# A minibinder against a Serratia NIPSNAP family protein

The binder covers a mostly helical surface near the C-terminus of a NIPSNAP family protein from Serratia. Alanine, valine and isoleucine side chains form a nonpolar patch there, bordered by positively charged arginine and lysine.

Target: MTQVVEILQYRLKAGSGERFHTIMQEHSVPLHNQAGLVVLEYGLSLHASDAYYLMRLFDGVDEMEQVLHHFYHSSAWRAGPRAEIVALIEESHRVVLPYKNGTLPLVD

Starting binder, 67 residues: GLSRADREYYVRRVAKRLDMTPEELEATVRATAEADGVPASKAFERFEGAEEFRRFLAKLARKIEEQ

Structure prediction before any mutation:
Amino acid sequence: MTQVVEILQYRLKAGSGERFHTIMQEHSVPLHNQAGLVVLEYGLSLHASDAYYLMRLFDGVDEMEQVLHHFYHSSAWRAGPRAEIVALIEESHRVVLPYKNGTLPLVD
Amino acid sequence: GLSRADREYYVRRVAKRLDMTPEELEATVRATAEADGVPASKAFERFEGAEEFRRFLAKLARKIEEQ
């Protein structure tokens, strides 16, 4: 079964990057870990103060869809950080890539 | 302004669509107001009427469906 990495890119409300990162560190990522989701990396993008990334690992696209649906509908997420995370995100984009041999795919 | 009846109507309908309680959706509306620099106590008073609120909720619902 081929692992995949989901890469999320968020554009955040102006001035909210530090607050969003705090929520990620203190609430969102701990909840991911407690639920058994694998967060590979996350943080503020180097190119803009209110751009953010999140990289998560799954055992395939179908497993990703099922695990994320369960996680985002969990009471821990809904009663925890969901409301403020939604409030701070202006736009969200994702790409899902193969993740083989512990690395992202290489290009020439 | 946004009447209490219209607020409750649209919150209930959108929350049901999103599989949320009305309370959860209202909390998200308040968090969004605070992120916009508006006190949570005025989160619903800032709308000129039901149509503005409905469009606001439509945009918010799309973000919630991603989270």

Every structure and outcome here comes from computation, so binding is inferred and never measured.

In the starting model, binder helix 2 lays Thr28, Ala31 and Ala35 across target Ala83, Val86 and Ala87. Salt bridges flank this row, from binder Glu24 to target Arg78 and from binder Asp36 to target Lys13. Binder Lys63 and Ile64 in helix 3, and the terminal Gln67, converge on target Val86. Each variant is made from, and compared with, the best design so far, called the template.

## The arginine edge

Variant 1 carries Arg4→Glu and Met20→Ile and is about level with the template by the score. Binder position 4, in helix 1, has no lasting target contact with either side chain. In the loop before helix 2, Ile20 grazes target Arg78 and Arg82 as methionine does. Binder Glu24 gains a salt bridge to target Arg82, while binder Asp19 loses its backbone hydrogen bond to target Arg78. Neither change is kept.

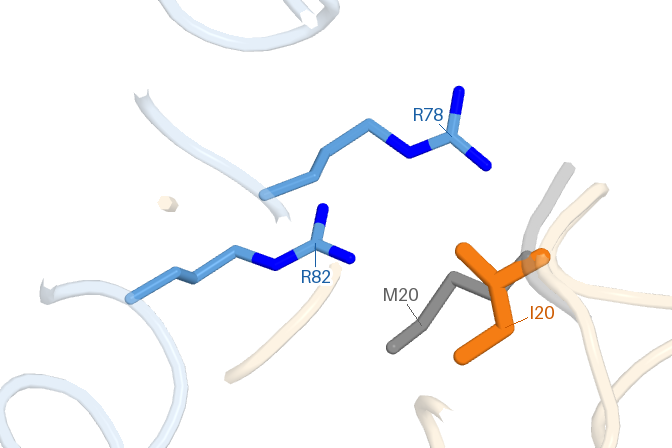
Met20→Ile, with the old side chain in gray, the new one in orange, and target Arg78 and Arg82 in blue. These views use one predicted model apiece and draw its polar contacts as dashes; the text goes by what most predictions agree on, which may be fewer bonds.

Variant 2 combines Met20→Gln, Glu24→Leu and Leu60→Val and is predicted to destabilize the complex. The binder cannot be placed reliably, so any explanation rests on the template's contacts. Leucine cannot replace the salt bridge from Glu24 to target Arg78, a plausible cost. Shortening binder Leu60, which brushes target Val86 from helix 3, may also matter. The template stays.

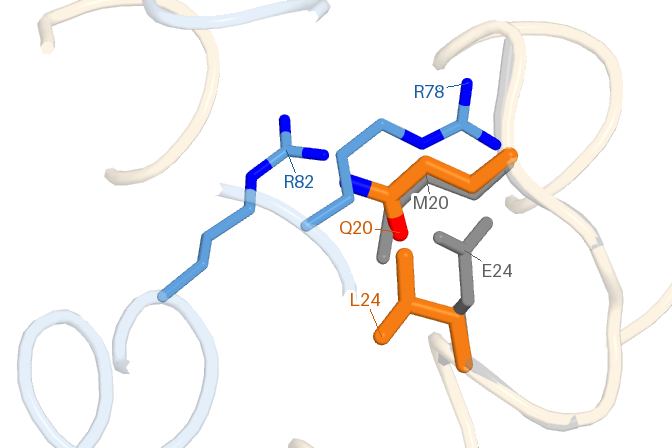
Glu24→Leu and Met20→Gln beside target Arg78 and Arg82, with the variant laid onto the template's pose.

Variant 3, Met20→Gln with Glu66→Asp, leaves predicted stability essentially unchanged. Gln20 forms a hydrogen bond to target Arg82. Near the end of helix 3, the shorter Asp66 still skims target Tyr72 but no longer reaches Ser92, and binder Gln67 loses its packing against target Ile85. The extra hydrogen bond brings no net benefit in this combination, and both changes are set aside.

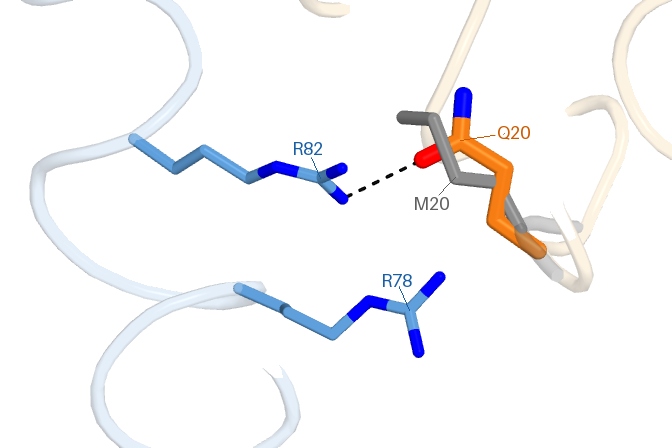
Met20→Gln beside target Arg78 and Arg82.

## The salt bridges and the binder's C-terminus

With Asp36→Lys and Glu66→Tyr, variant 4 is inferior by the score. It has no dependable placement and is dropped. The template's Asp36 pairs with target Lys13, so lysine here probably turns attraction into repulsion. The bulky tyrosine, at a position that lightly meets target Tyr72 and Ser92, could contribute too.

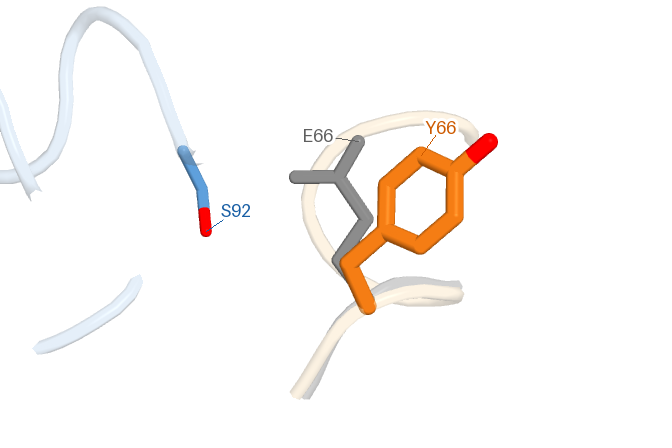
Glu66→Tyr beside target Ser92.

Variant 5 introduces Glu24→Arg and Gln67→Asn, which together are predicted to destabilize the complex. Its contacts are uncertain, but Arg24 would bring a positive charge toward target Arg78. In the template, Gln67 makes a backbone hydrogen bond to target Trp77 and rests against target Ile85, Val86 and Ile89. Asparagine, one methylene shorter, may fill that space less well. Neither change is carried forward.

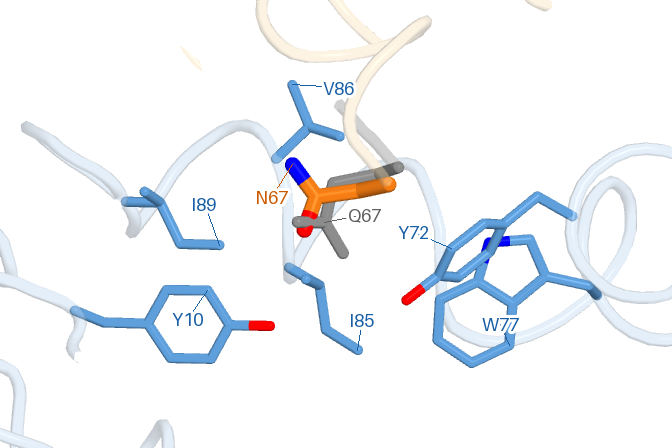
Gln67→Asn among target Tyr10, Tyr72, Trp77, Ile85, Val86 and Ile89.

## The nonpolar patch and its borders

Variant 6 pairs Thr28→Ile with Glu48→Arg and is predicted to stabilize the complex. Ile28 sits against target Ala83 and Val86, as threonine does. It keeps the branched shape but trades a hydroxyl for more hydrocarbon, which probably suits these nonpolar partners. Binder Glu24 also gains a salt bridge to target Arg82. Binder loop position 48 makes no consistent target contact before or after, though an indirect contribution is possible. Both changes enter the template.

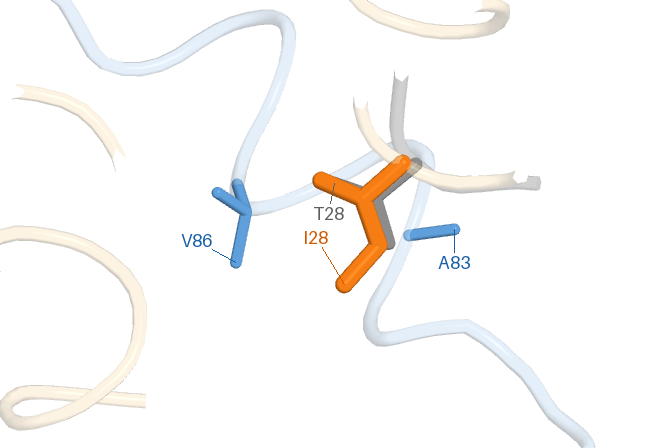
Thr28→Ile beside target Ala83 and Val86.

Met20→Trp, Glu24→Tyr and Thr32→Val make variant 7 far inferior by the score. No reliable arrangement emerges, and the template stands. Tyrosine lacks the charge that lets Glu24 pair with target Arg78 and Arg82, and tryptophan may crowd the same edge. The effect of valine at helix 2 position 32, which just reaches target Ala87, cannot be separated out.

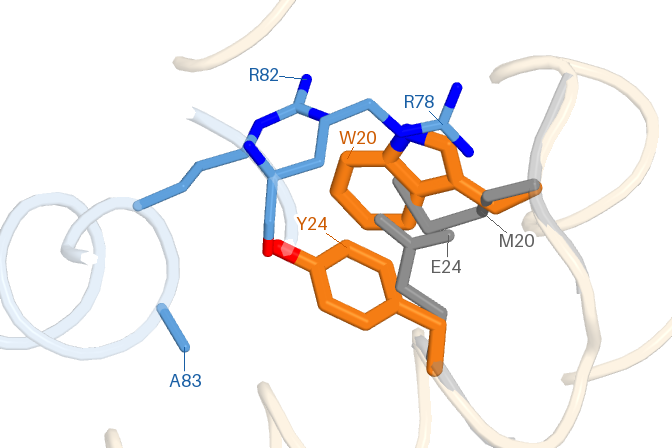
Glu24→Tyr and Met20→Trp near target Arg78, Arg82 and Ala83, with the variant superimposed on the template's pose.

Variant 8, carrying Met20→Tyr and Leu60→Phe, is predicted to destabilize the complex greatly. Its placement is unresolved. Both original residues make only glancing contacts, Met20 with the two target arginines and Leu60 with target Val86, so lost contacts hardly explain so large a drop. The aromatic rings may crowd the interface or disturb the binder's own packing. Both are discarded.

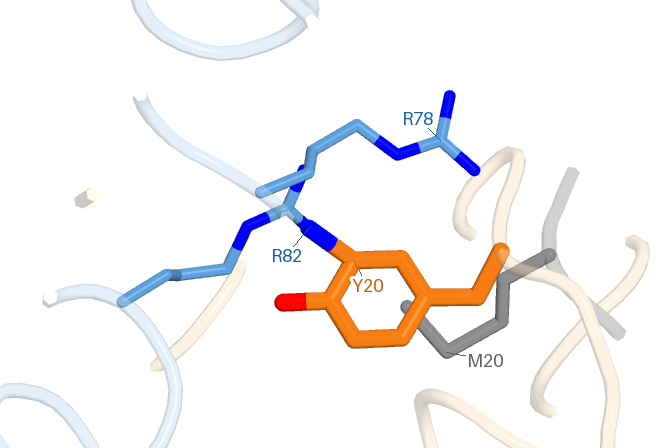
Met20→Tyr beside target Arg78 and Arg82.

## Around target Val86 and Ala87

In variant 9, Thr32→Ile and Gln67→Asp give a design far inferior by the score. The model cannot settle the binder's position. Aspartate would put a short, charged side chain against target Ile85, Val86 and Ile89, where shedding its water is likely to be costly. Isoleucine may also be too large near target Ala87. The template keeps Thr32 and Gln67.

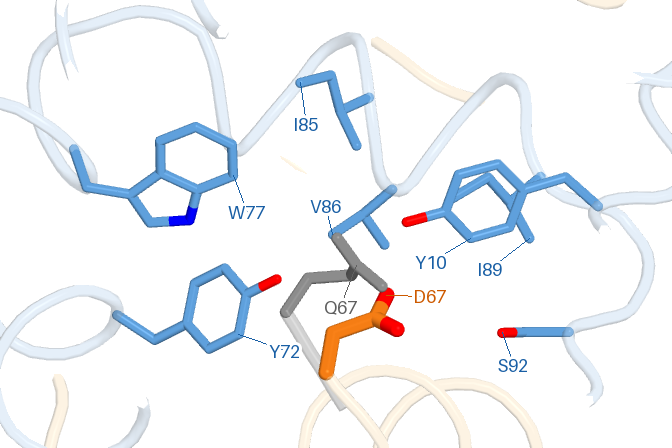
Gln67→Asp near target Trp77, Ile85, Val86 and Ile89, with the variant laid onto the template's pose.

Variant 10 makes the changes Ala35→Gln and Lys63→Leu, and the pair is predicted to destabilize the complex. The new contacts cannot be read with confidence. In the template, Ala35 fits against target Lys13 and Ala87, where glutamine may lack room. Lys63 lies against target Val86 and donates hydrogen bonds to the backbone of Val86 and Ile89. A leucine side chain could supply packing but not those bonds. Neither change is adopted.

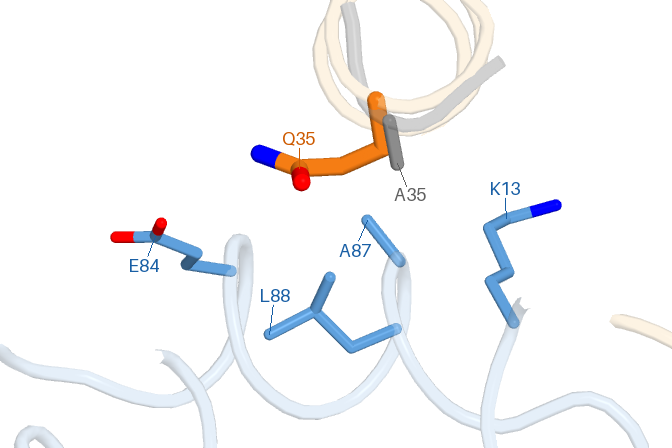
Ala35→Gln among target Lys13, Glu84, Ala87 and Leu88.

Variant 11 joins Met20→Gln to Lys63→Ser and is far inferior by the score. It yields no trustworthy pose and is dropped. Because Gln20 is tolerated in variant 3, albeit on an earlier template, suspicion falls on Ser63. Serine is probably too short to reach the target backbone or cover Val86 as lysine does.

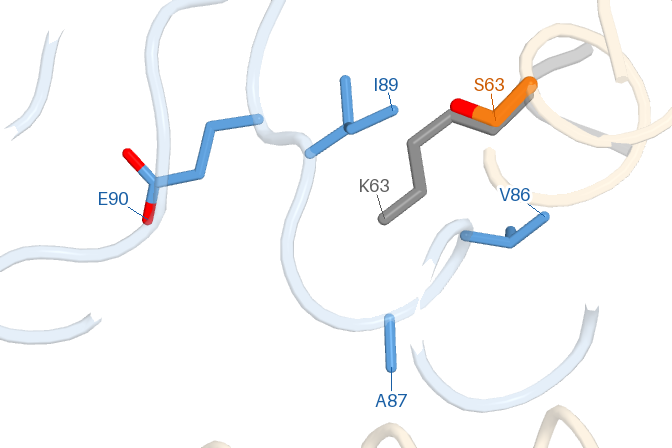
Lys63→Ser beside target Val86, Ala87, Ile89 and Glu90.

For variant 12, Ile28→Met and Leu60→Ala, the prediction is a strongly destabilized complex. With the binder's position in doubt, two explanations remain plausible. Flexible methionine may fit target Ala83 and Val86 less snugly than branched isoleucine, and alanine may leave a cavity in the binder next to target Val86. The template is unchanged.

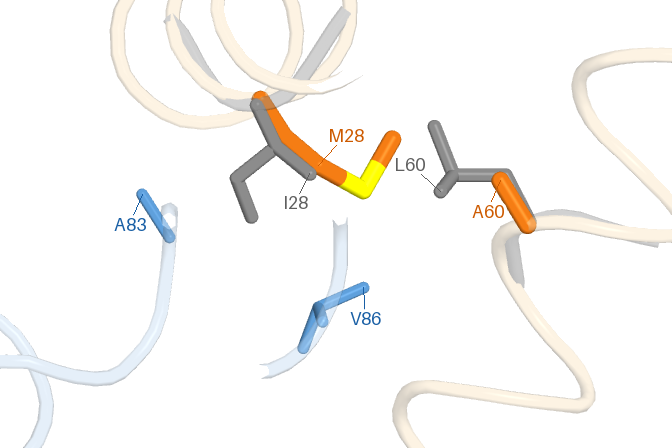
Ile28→Met and Leu60→Ala near target Ala83 and Val86, with the variant overlaid on the template's pose.

## The rim of the interface

Variant 13 carries Tyr9→Phe and Glu66→Leu and is superior by the score. Binder position 9, in helix 1, has no persistent target contact in either form. Leu66 skims target Tyr72 and Ser92 just as glutamate does, and binder Glu24 loses its bridge to target Arg82, which suggests that this second bridge is dispensable. The contacts do not explain the gain, although both changes make the binder less polar. Both pass into the template.

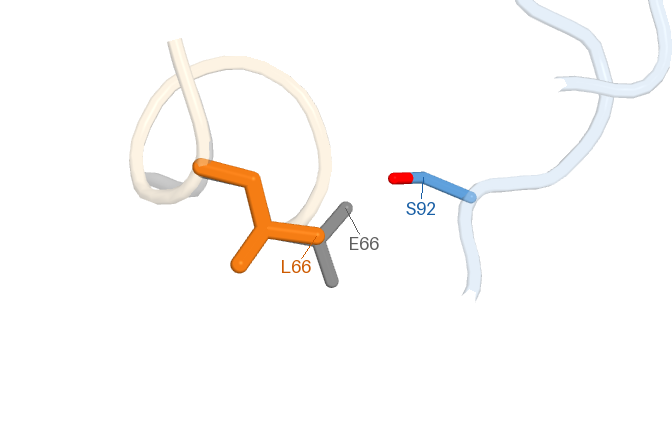
Glu66→Leu beside target Ser92.

Together, Lys16→Glu, Met20→Ile and Leu66→Val in variant 14 are predicted to stabilize the complex. Ile20 keeps a light touch on target Arg78 and Arg82, while Val66 retains only its slight contact with target Tyr72. Binder position 16, in helix 1, has no regular partner on the target, but its new negative charge might complement the arginines at a distance. Ile20 brings no evident gain in variant 1, and no single change can be credited here. All three are kept.

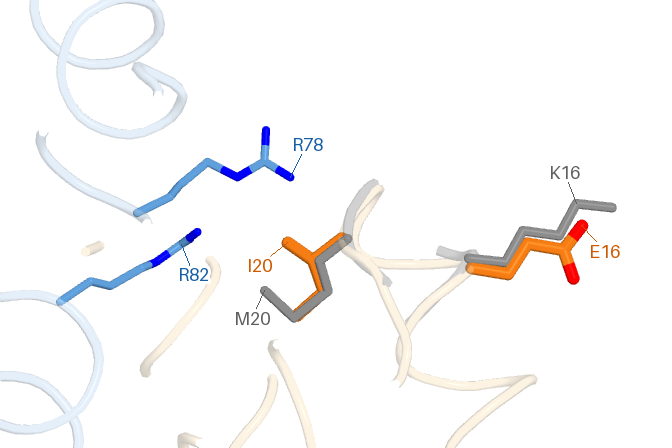
Met20→Ile and Lys16→Glu, shown with target Arg78 and Arg82.

Variant 15, Val29→Ile with Val66→Gln, is superior to the template by the score. Gln66 regains a marginal contact with target Ser92 alongside Tyr72. Binder position 29, in helix 2, does not steadily engage the target with either residue, so isoleucine may act through the binder's own packing. Binder Lys63 now lies close to target Lys13, a normally unfavorable meeting of like charges. The contacts offer no clear reason for the improvement, and both changes join the template.

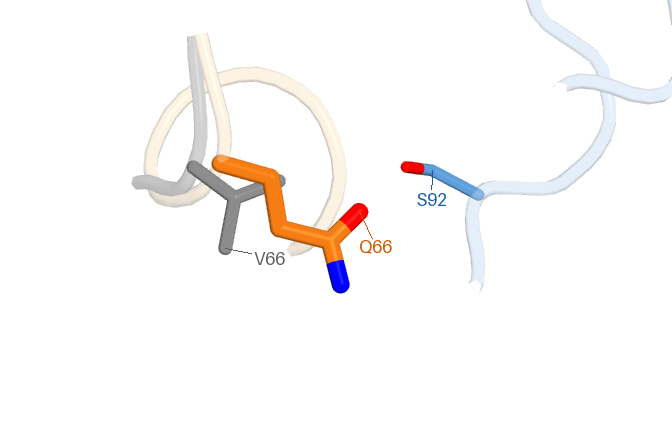
Val66→Gln beside target Ser92.

## Helix 2 from target Ala83 to Lys13

Variant 16 combines Ala31→Ile with Asp36→Ser and is predicted to destabilize the complex severely. No convincing pose is found. The template's Ala31 rests directly on target Ala83, so isoleucine may wedge the helices apart, while serine gives up the salt bridge to target Lys13. Either could account for the loss, and neither is retained.

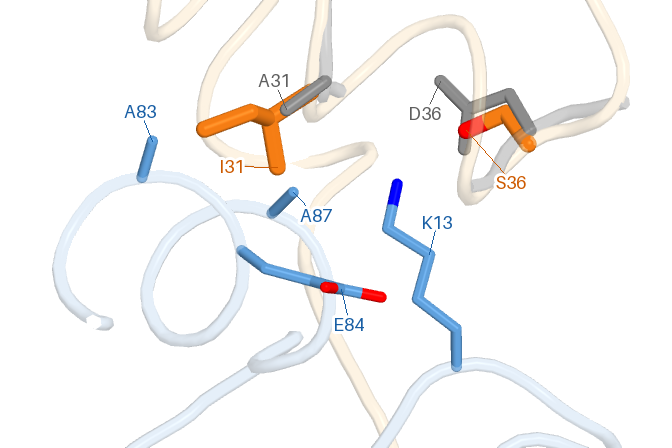
Ala31→Ile and Asp36→Ser near target Lys13, Ala83, Glu84 and Ala87, with the variant placed in the template's pose.

## The whole interface

The best design overall is variant 15: GLSRADREFYVRRVAERLDITPEELEAIIRATAEADGVPASKAFERFRGAEEFRRFLAKLARKIEQQ

It differs from the start by Tyr9→Phe, Lys16→Glu, Met20→Ile, Thr28→Ile, Val29→Ile, Glu48→Arg and Glu66→Gln. It is far superior to the starting binder by the score, and its interface is predicted with moderate confidence.

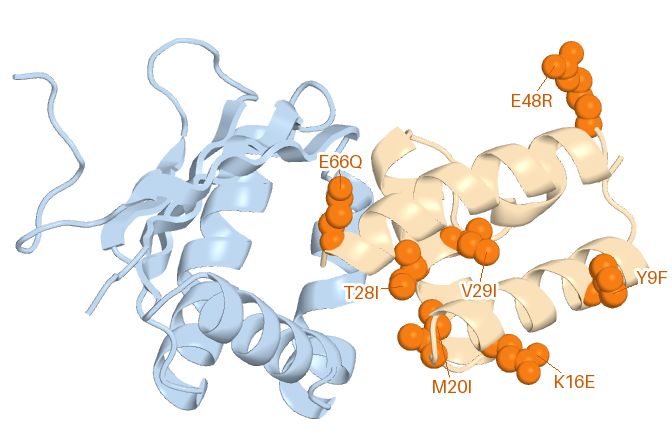
The final complex, with the target in pale blue, the binder in pale orange and side chains that differ from the start as orange spheres.

The predictions favor a compact nonpolar face on binder helix 2, with branched Ile28 against target Ala83 and Val86 and small alanines at 31 and 35. They favor acidic residues at both ends of that face, Glu24 for target Arg78 and Asp36 for target Lys13. At the binder's C-terminus, they favor a long hydrogen-bond donor, Lys63, reaching the backbone of target Val86 and Ile89, and neutral Gln67 lying over target Ile85, Val86 and Ile89. Binder Ile64 also covers target Val86 and makes a backbone hydrogen bond to target Arg82, though no variant tests it.

The rim appears more permissive. Binder position 20 accepts methionine, isoleucine or glutamine, and leucine, valine and glutamine at 66 each occur in improved designs. The predictions disfavor variants that remove or reverse the flanking acids, enlarge the contact alanines, shorten Lys63 or Gln67, replace Thr32 or Leu60, or put aromatic rings at 20 or 66. Every variant carries several changes, so each of these preferences is an inference from combinations.